Editing a minibinder against an L,D-transpeptidase domain

The binder covered a surface of short strands and loops on an L,D-TPase catalytic domain-containing protein from Candidatus Peregrinibacteria, where aromatic and aliphatic side chains lay among arginines and exposed backbone. All structures and binding effects described here were predicted by computation, and none was measured.

Target sequence: MVLLSSAVFSLVLGMANPLTLVTSVPVQTWAPEVGDSFFVDTKANMGYLVHTDGVYTEFPVVTGKKAFVHYIGRGYRAETPSRNWVAKSLHFKGDRMTFGAANPKEYKDIDGAFLRLYVDGVENSPYGIHPTRNSARMFAETDRYESMGCVIVSDAMMRVILQTWRLNGEQLTVVTRHGFESKEIAKL

Starting binder, 64 residues: GLKRAYKDRLSDEQLDQIEERMARLAKEEGHPFQPEQFSFIDANGRHYVEVPADDPEILAILAQ

Backbone model:
């Protein structure tokens, strides 16, 4: 059933490329390319940057707490949702609890960077990809379920992700899942 | 829930008070304050924040 659905989806859209993780390379050798996508496995708390040919790199991430939380006027499960996203807007902390101009052309530092995720590329959300000043502590945790829902990455990977986003025309395909089904991630 | 409050309809003092109140709420709830999850720019480039809809202090700030 899923294989048939994937085949039909590919034929209908003509531009959908099933993701296959083919060959890993060390993160230190990774260079962003046009067409790259970002995948987040919230079961392992690992991120994957993937070229269109399936060459990929992997690195640890921090994702949402596995808990129901009460957080400033809402109650919710803090786990990072499993969704198809497009990262479409880059924000830096602006003045008085707002952002500065969206999608700035230049920046020298990733402090305060927030790359916002949009459900199916259209629906605004409170979730983003961002670094943290608590990086050492959060990445030392055994399971790394420490955020209020966002995907937290290292400073180094935030720079790579932002470069990738820019190469893709200020967009980045992002997929979050609690574990990937074998057809989405095939280790060859 | 939350309600939308547009920055261009609020004074600098109101925005400072909103940030302080929301940070206090996060602290009382035992969570770090992540203002990025409550700050947005809409499709027309307008800045807004999502604030606690039924918090009496927030409502008083918005009514100033």
């Amino acid at each position: 059933m899923v294989l048939l659905s994937s085949a039909v989806f590919s034929l209908v859209l003509g531009m959908a490329n099933p993701l296959t993780l083919v060959t890993s390379v060390p993160v230190q050798t990774w260079a962003p390319e046009v067409g790259d996508s970002f995948f987040v496995d919230t079961k392992a708390n690992m991120g994957y940057l993937v070229h269109t040919d399936g060459v990929y790199t992997e690195f640890p991430v921090v994702t949402g707490k596995k808990a129901f939380v009460h957080y400033i006027g809402r109650g919710y499960r803090a786990e990072t949702p499993s969704r198809n996203w497009v990262a479409k807007s880059l924000h830096f902390k602006g003045d008085r609890m707002t952002f500065g101009a969206a999608n700035p052309k230049e920046y020298k530092d990733i402090d305060g960077a927030f790359l916002r995720l949009y459900v199916d590329g259209v629906e605004n959300s409170p979730y983003g990809i961002h670094p943290t000043r608590n990086s050492a502590r959060m990445f030392a945790e055994t399971d790394r379920y420490e955020s209020m829902g966002c995907v937290i990455v290292s400073d180094a990977m935030m720079r790579v992700i932002l470069q990738t986003w820019r190469l893709n025309g200020e967009q980045l395909t992002v997929v979050t899942r609690h574990g990937f089904e074998s057809k989405e991630i095939a280790k060859l | 829930g939350l309600k939308r409050a547009y920055k261009d309809r609020l004074s600098d003092e109101q925005l400072d008070q909103i940030e302080e109140r929301m940070a206090r709420l996060a602290k009382e709830e035992g969570h770090p304050f992540q203002p990025e999850q409550f700050s947005f720019i809409d499709a027309n480039g307008r800045h807004y924040v999502e604030v606690p809809a039924d918090d009496p202090e927030i409502l008083a700030i918005l009514a100033q």

At the start, the binder's first helix and the loop after it surrounded target Y71 and I72, while its second strand lay by target F99 and R116. Each mutant was built on and compared with the baseline, the best design up to that point. Edits were carried forward only where stated.

The first mutant carried F38L, replacing a binder loop phenylalanine that rested against target Y71, I72 and R74. It was expected to reduce affinity sharply. Leucine reached only I72, and new backbone hydrogen bonds to target K93 elsewhere did not compensate. A broad, flat ring was probably needed to span the patch.

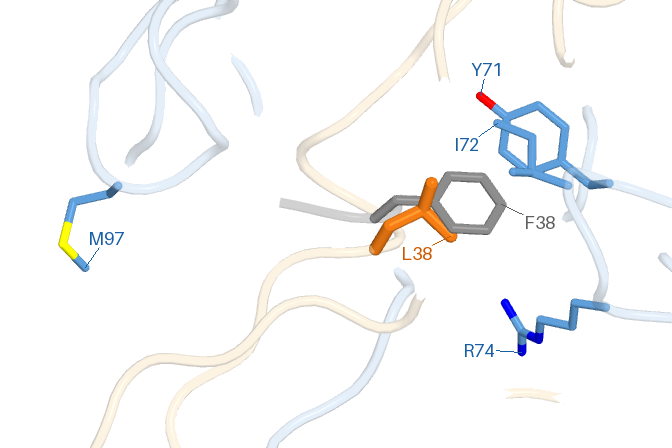
F38L beside target Y71, I72 and R74, with the old side chain gray, the new one orange and target residues blue. These views use one predicted model apiece and draw its polar contacts as dashes; some don't hold up in repeat predictions, and the text doesn't count them.

Q37D and F38M were made together, changing the loop glutamine that touched target P126 and C150 along with the same phenylalanine. A large drop in affinity was predicted. The complex could not be modelled reliably, so no new contacts could be read. Either a charge in nonpolar surroundings or the missing ring could have been responsible.

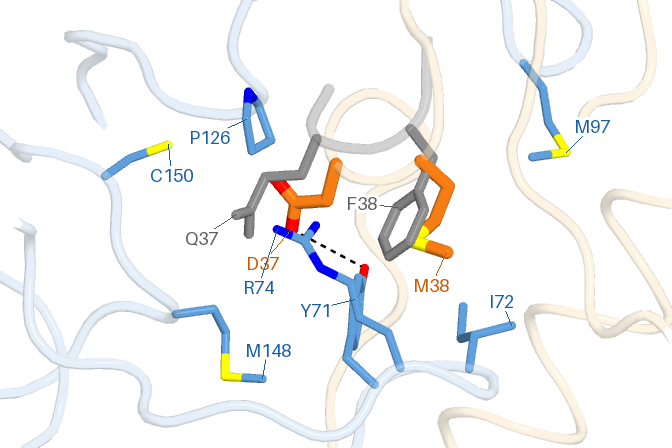
Q37D and F38M with target Y71, I72, R74, P126 and C150.

F38Q put an amide in place of the ring lying on target Y71, I72 and R74. Expected affinity fell steeply. Glutamine only grazed those residues, and binder Q37 slipped off target P126. Like leucine, it apparently could not supply the wide surface of phenylalanine.

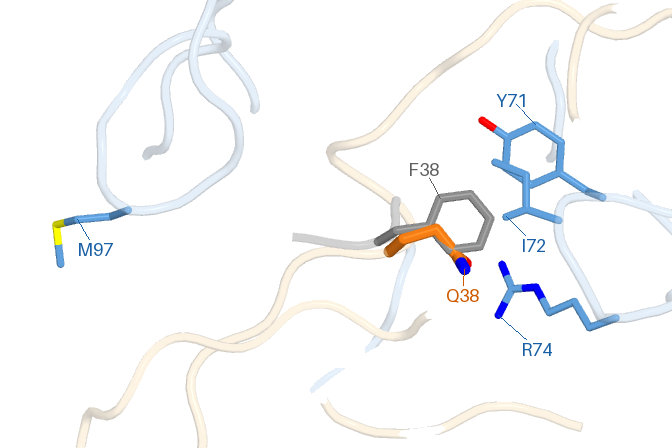
F38Q near target Y71, I72 and R74.

The next mutant combined Q37H, beside target P126 and C150, with P52V, at a third-strand proline touching target I72. The pair was expected to reduce affinity greatly. No trustworthy binding arrangement emerged, leaving it unclear whether the histidine, the loss of proline or both were at fault.

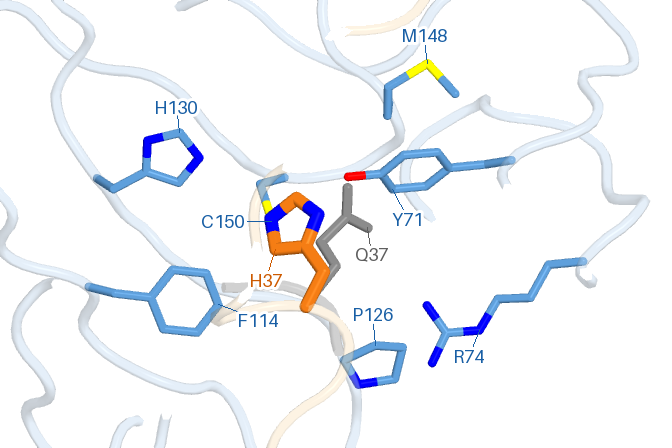
Q37H with target Y71, R74, P126 and C150.

E29V was paired with Q37V. Binder E29, in the first helix, leaned on target Y71 and hydrogen-bonded to the I72 backbone, while Q37 met P126 and C150. The prediction was much weaker binding. V29 kept Y71 but lost the hydrogen bond, and binder H31 lost its bond to the target H70 backbone. V37 touched target F114 and P126 and bonded to R74 through its backbone, but missed C150. Lost polar anchors and valine's short reach were both plausible causes.

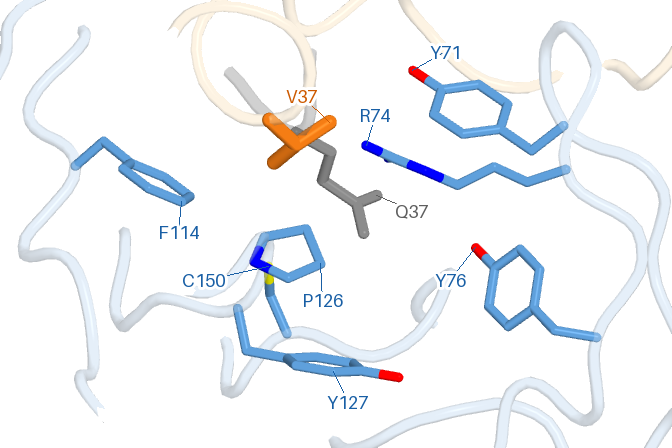
Q37V among target R74, F114, P126 and C150.

F40H changed a second-strand ring that lay against target N124 and P126. This edit was expected to reduce affinity. Histidine kept both neighbors, though binder D12 no longer nestled against target R96. The local contacts did not explain the result; a smaller, more polar ring may simply have covered the proline less well.

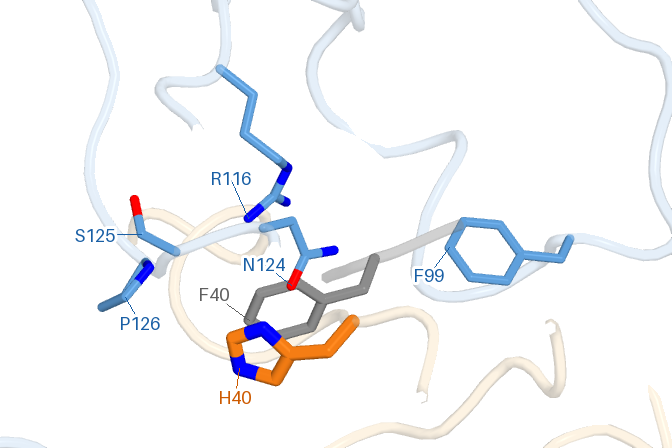
F40H beside target N124 and P126.

Q34H and S39T came together. Binder Q34, in the loop, bonded to target Y71 through its backbone. S39, in the second strand, touched target F99 and hydrogen-bonded to R116 and the M97 backbone. Predicted affinity went down. H34 retained its bond, but T39 merely touched M97 without bonding to it, and binder D12 lost its salt bridge to target R96. Threonine's extra methyl may have misaligned the hydroxyl, although neither edit was tested alone.

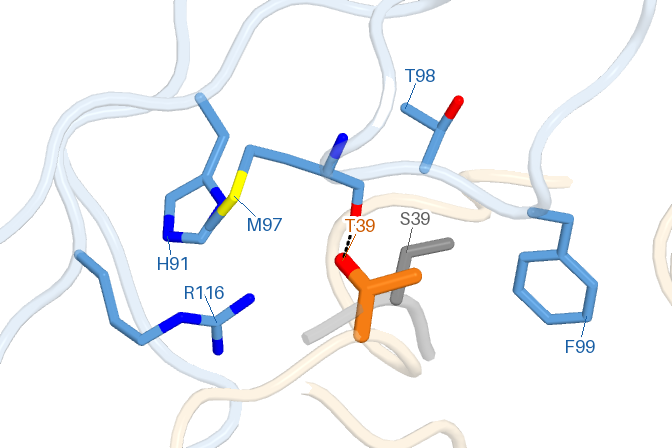
S39T with target M97, F99 and R116.

Q37M, on its own, replaced the glutamine next to target P126 and C150. It was expected to enhance affinity, and the mutant became the baseline. Methionine kept those contacts, extended to target Y127 and M148, and made a backbone hydrogen bond to R74. Valine had made that bond too, so the likelier advantage was a long, flexible, nonpolar chain filling the pocket.

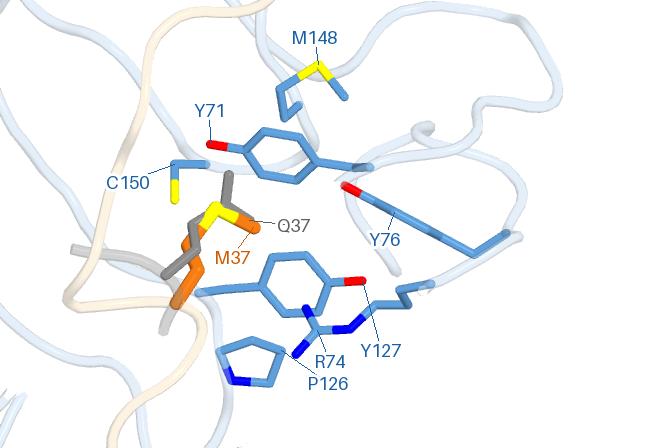
Q37M among target R74, P126, Y127, M148 and C150.

A26Q and H31E altered a helix alanine facing target I72 and a loop histidine lying against Y71 and M148. Together they were expected to reduce affinity substantially. Q26 reached target Y71 as well as I72, and E31 formed a salt bridge with K65. However, E31 left Y71, and binder E29 lost its hold on Y71 and the I72 backbone. Crowding by glutamine or removal of the ring may have cost more than the salt bridge returned.

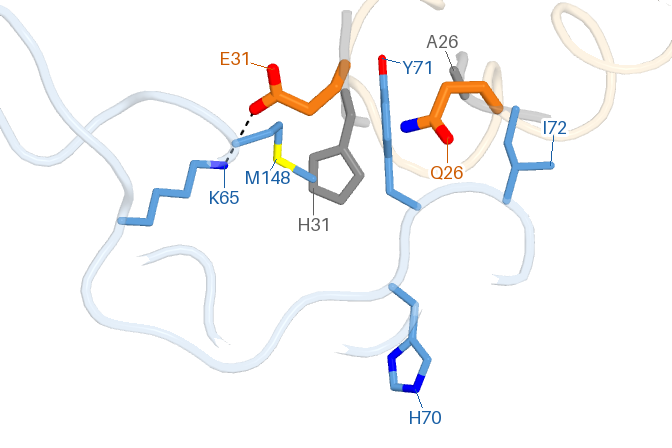
H31E and A26Q near target K65, Y71, I72 and M148.

M22L changed a helix residue that touched target I72 and M97. Predicted affinity rose, and the edit joined Q37M in the baseline. Leucine kept I72 and exchanged M97 for F99. Binder I18 and E19 also settled against F99, as E19 and V49 let go of M97. The branched side chain seemed to favor a different arrangement of this target loop, with its phenylalanine tucked against the helix.

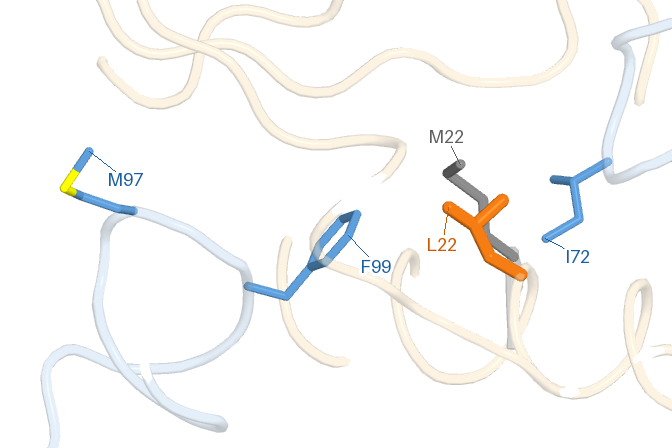
M22L with target I72, M97 and F99.

F33Y added a hydroxyl to the binder loop ring that contacted target I72. A large loss of affinity was expected. The model found no dependable placement for the binder, so contacts offered no explanation. One possibility was that the hydroxyl had neither room nor a partner in a tight nonpolar space.

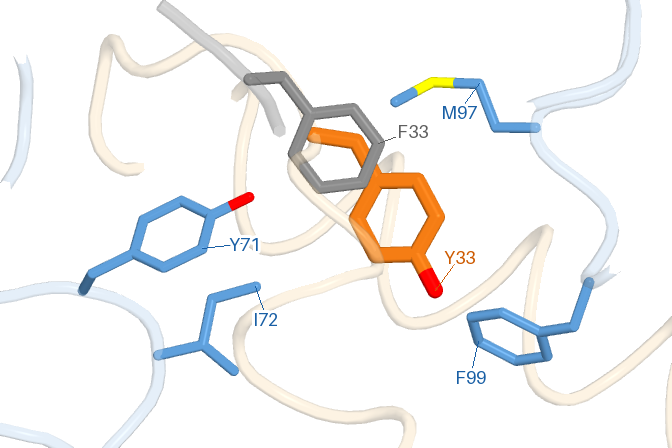
F33Y near target Y71, I72 and F99.

L2M and A5V both lay in the binder's first strand, where L2 touched target G73 and R74 and A5 had no lasting target contact. The pair was expected to enhance affinity, and both edits entered the baseline. M2 kept the same neighbors and V5 stayed clear of the target, while binder I41 gained contact with target H91 and binder P52 with G73. Valine suits strands and may have steadied the sheet, but the credit could not be assigned to either edit.

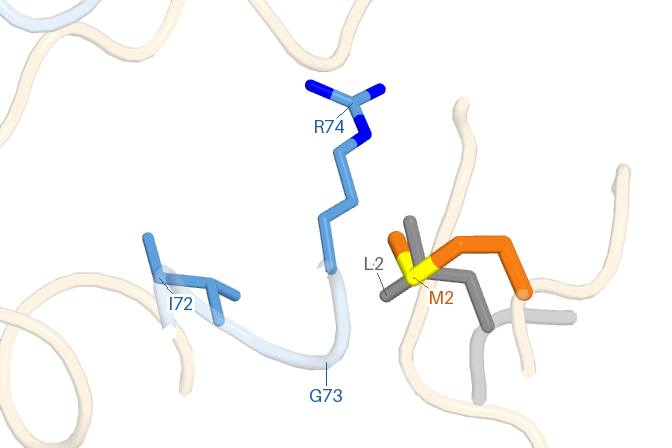
L2M beside target G73 and R74.

V49E placed a charge on a third-strand position that now touched target F99. Expected affinity dropped heavily. Glutamate made no persistent target contact, and binder I18, E19 and L22 all lost F99. The carboxylate probably broke up the nonpolar cradle around that ring.

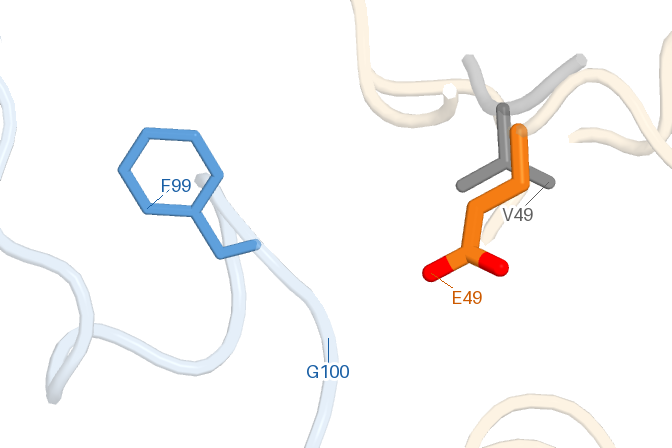
V49E near target F99 and G100.

S39D replaced the serine that, in this baseline, touched target F99 and hydrogen-bonded to its backbone and to R116. Affinity was expected to stay about the same, and the edit was not kept. Aspartate preserved these interactions and added contact and a hydrogen bond at the target's T98, while binder I41 lost target H91. A short, polar group able to reach the loop backbone appeared sufficient, even when charged.

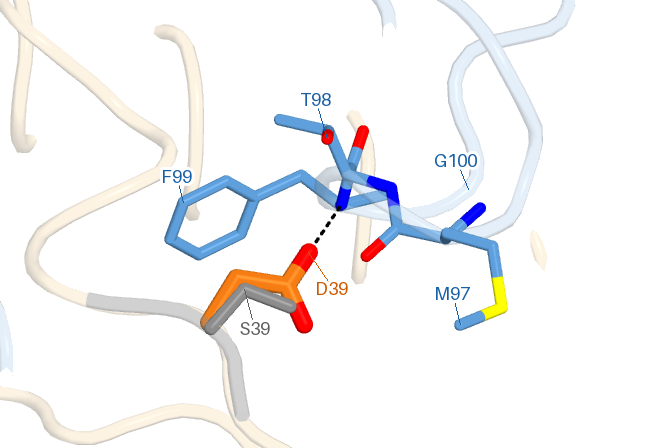
S39D with target T98 and F99.

E29P and P32L changed the glutamate holding target Y71 and the I72 backbone, and a loop proline whose backbone bonded to Y71. The mutant was expected to reduce affinity severely. P29 had no stable target contact, L32 touched target R133 instead of Y71, and binder H31 lost H70 and Y71. Moving proline out of the loop and into the helix probably reshaped this corner, though the two effects were not separated.

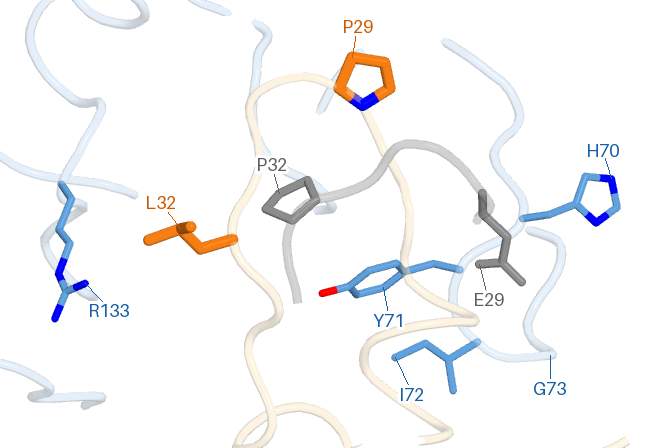
P32L and E29P near target H70, Y71, I72 and R133.

E19I and V49I altered a helix residue and a strand residue that both touched target F99. Weaker binding was predicted. Both isoleucines still met F99, but binder I18 and L22 no longer did, and a restored salt bridge from binder D12 to target R96 did not make up the difference. Added branched bulk at either position may have pushed the ring out of its seat.

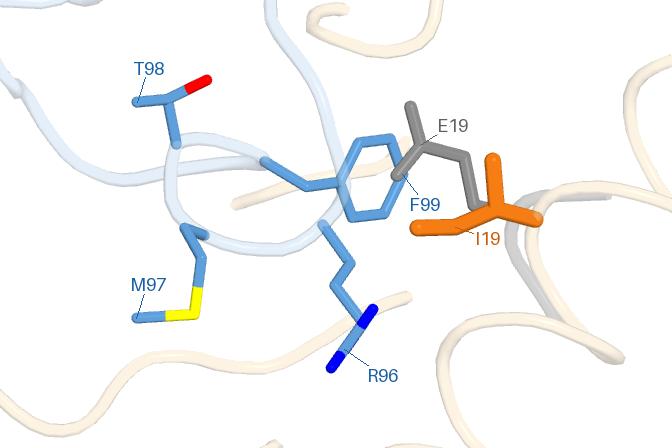
E19I with target R96 and F99.

H31M replaced a histidine that now hydrogen-bonded to target K65 and the H70 backbone and touched V69, Y71 and M148. The edit was expected to reduce affinity. Methionine lay against K65, Y71 and M148 but lost V69 and the hydrogen bonds. Consistent with the earlier glutamate mutant, the position seemed to suit a ring offering both a flat face and polar atoms.

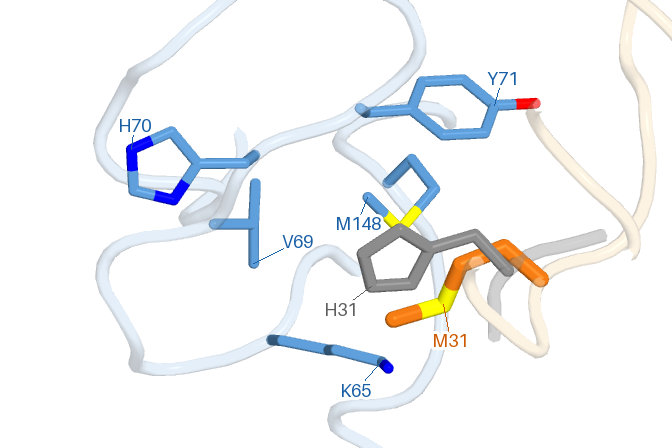
H31M among target K65, V69, H70, Y71 and M148.

The best design carried L2M, A5V, M22L and Q37M. Its interface was modelled with confidence, and it was expected to bind far better than the starting design.

Final binder: GMKRVYKDRLSDEQLDQIEERLARLAKEEGHPFQPEMFSFIDANGRHYVEVPADDPEILAILAQ

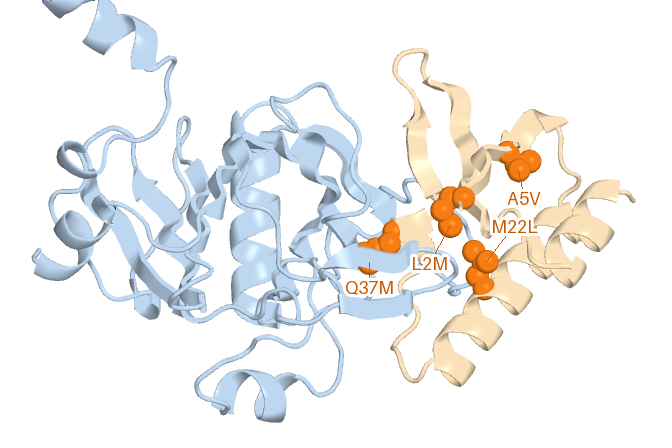
The whole final complex, with the target pale blue, the binder pale orange and side chains that differ from the start as orange spheres.

The predictions favored a binder that wrapped target Y71 and I72, using phenylalanine at binder positions 33 and 38, histidine at 31 and, on evidence from paired edits only, E29 and P32. They favored methionine at 37 for the pocket of target P126, Y127, M148 and C150, and leucine at 22 with valine at 49 around target F99. Binder position 39 accepted serine or aspartate for bonding to the target backbone, while 40 preferred phenylalanine to histidine. They disfavored removing the ring at 38 or 31, adding a hydroxyl at 33, placing a charge at 49, and enlarging the nonpolar side chains around target F99.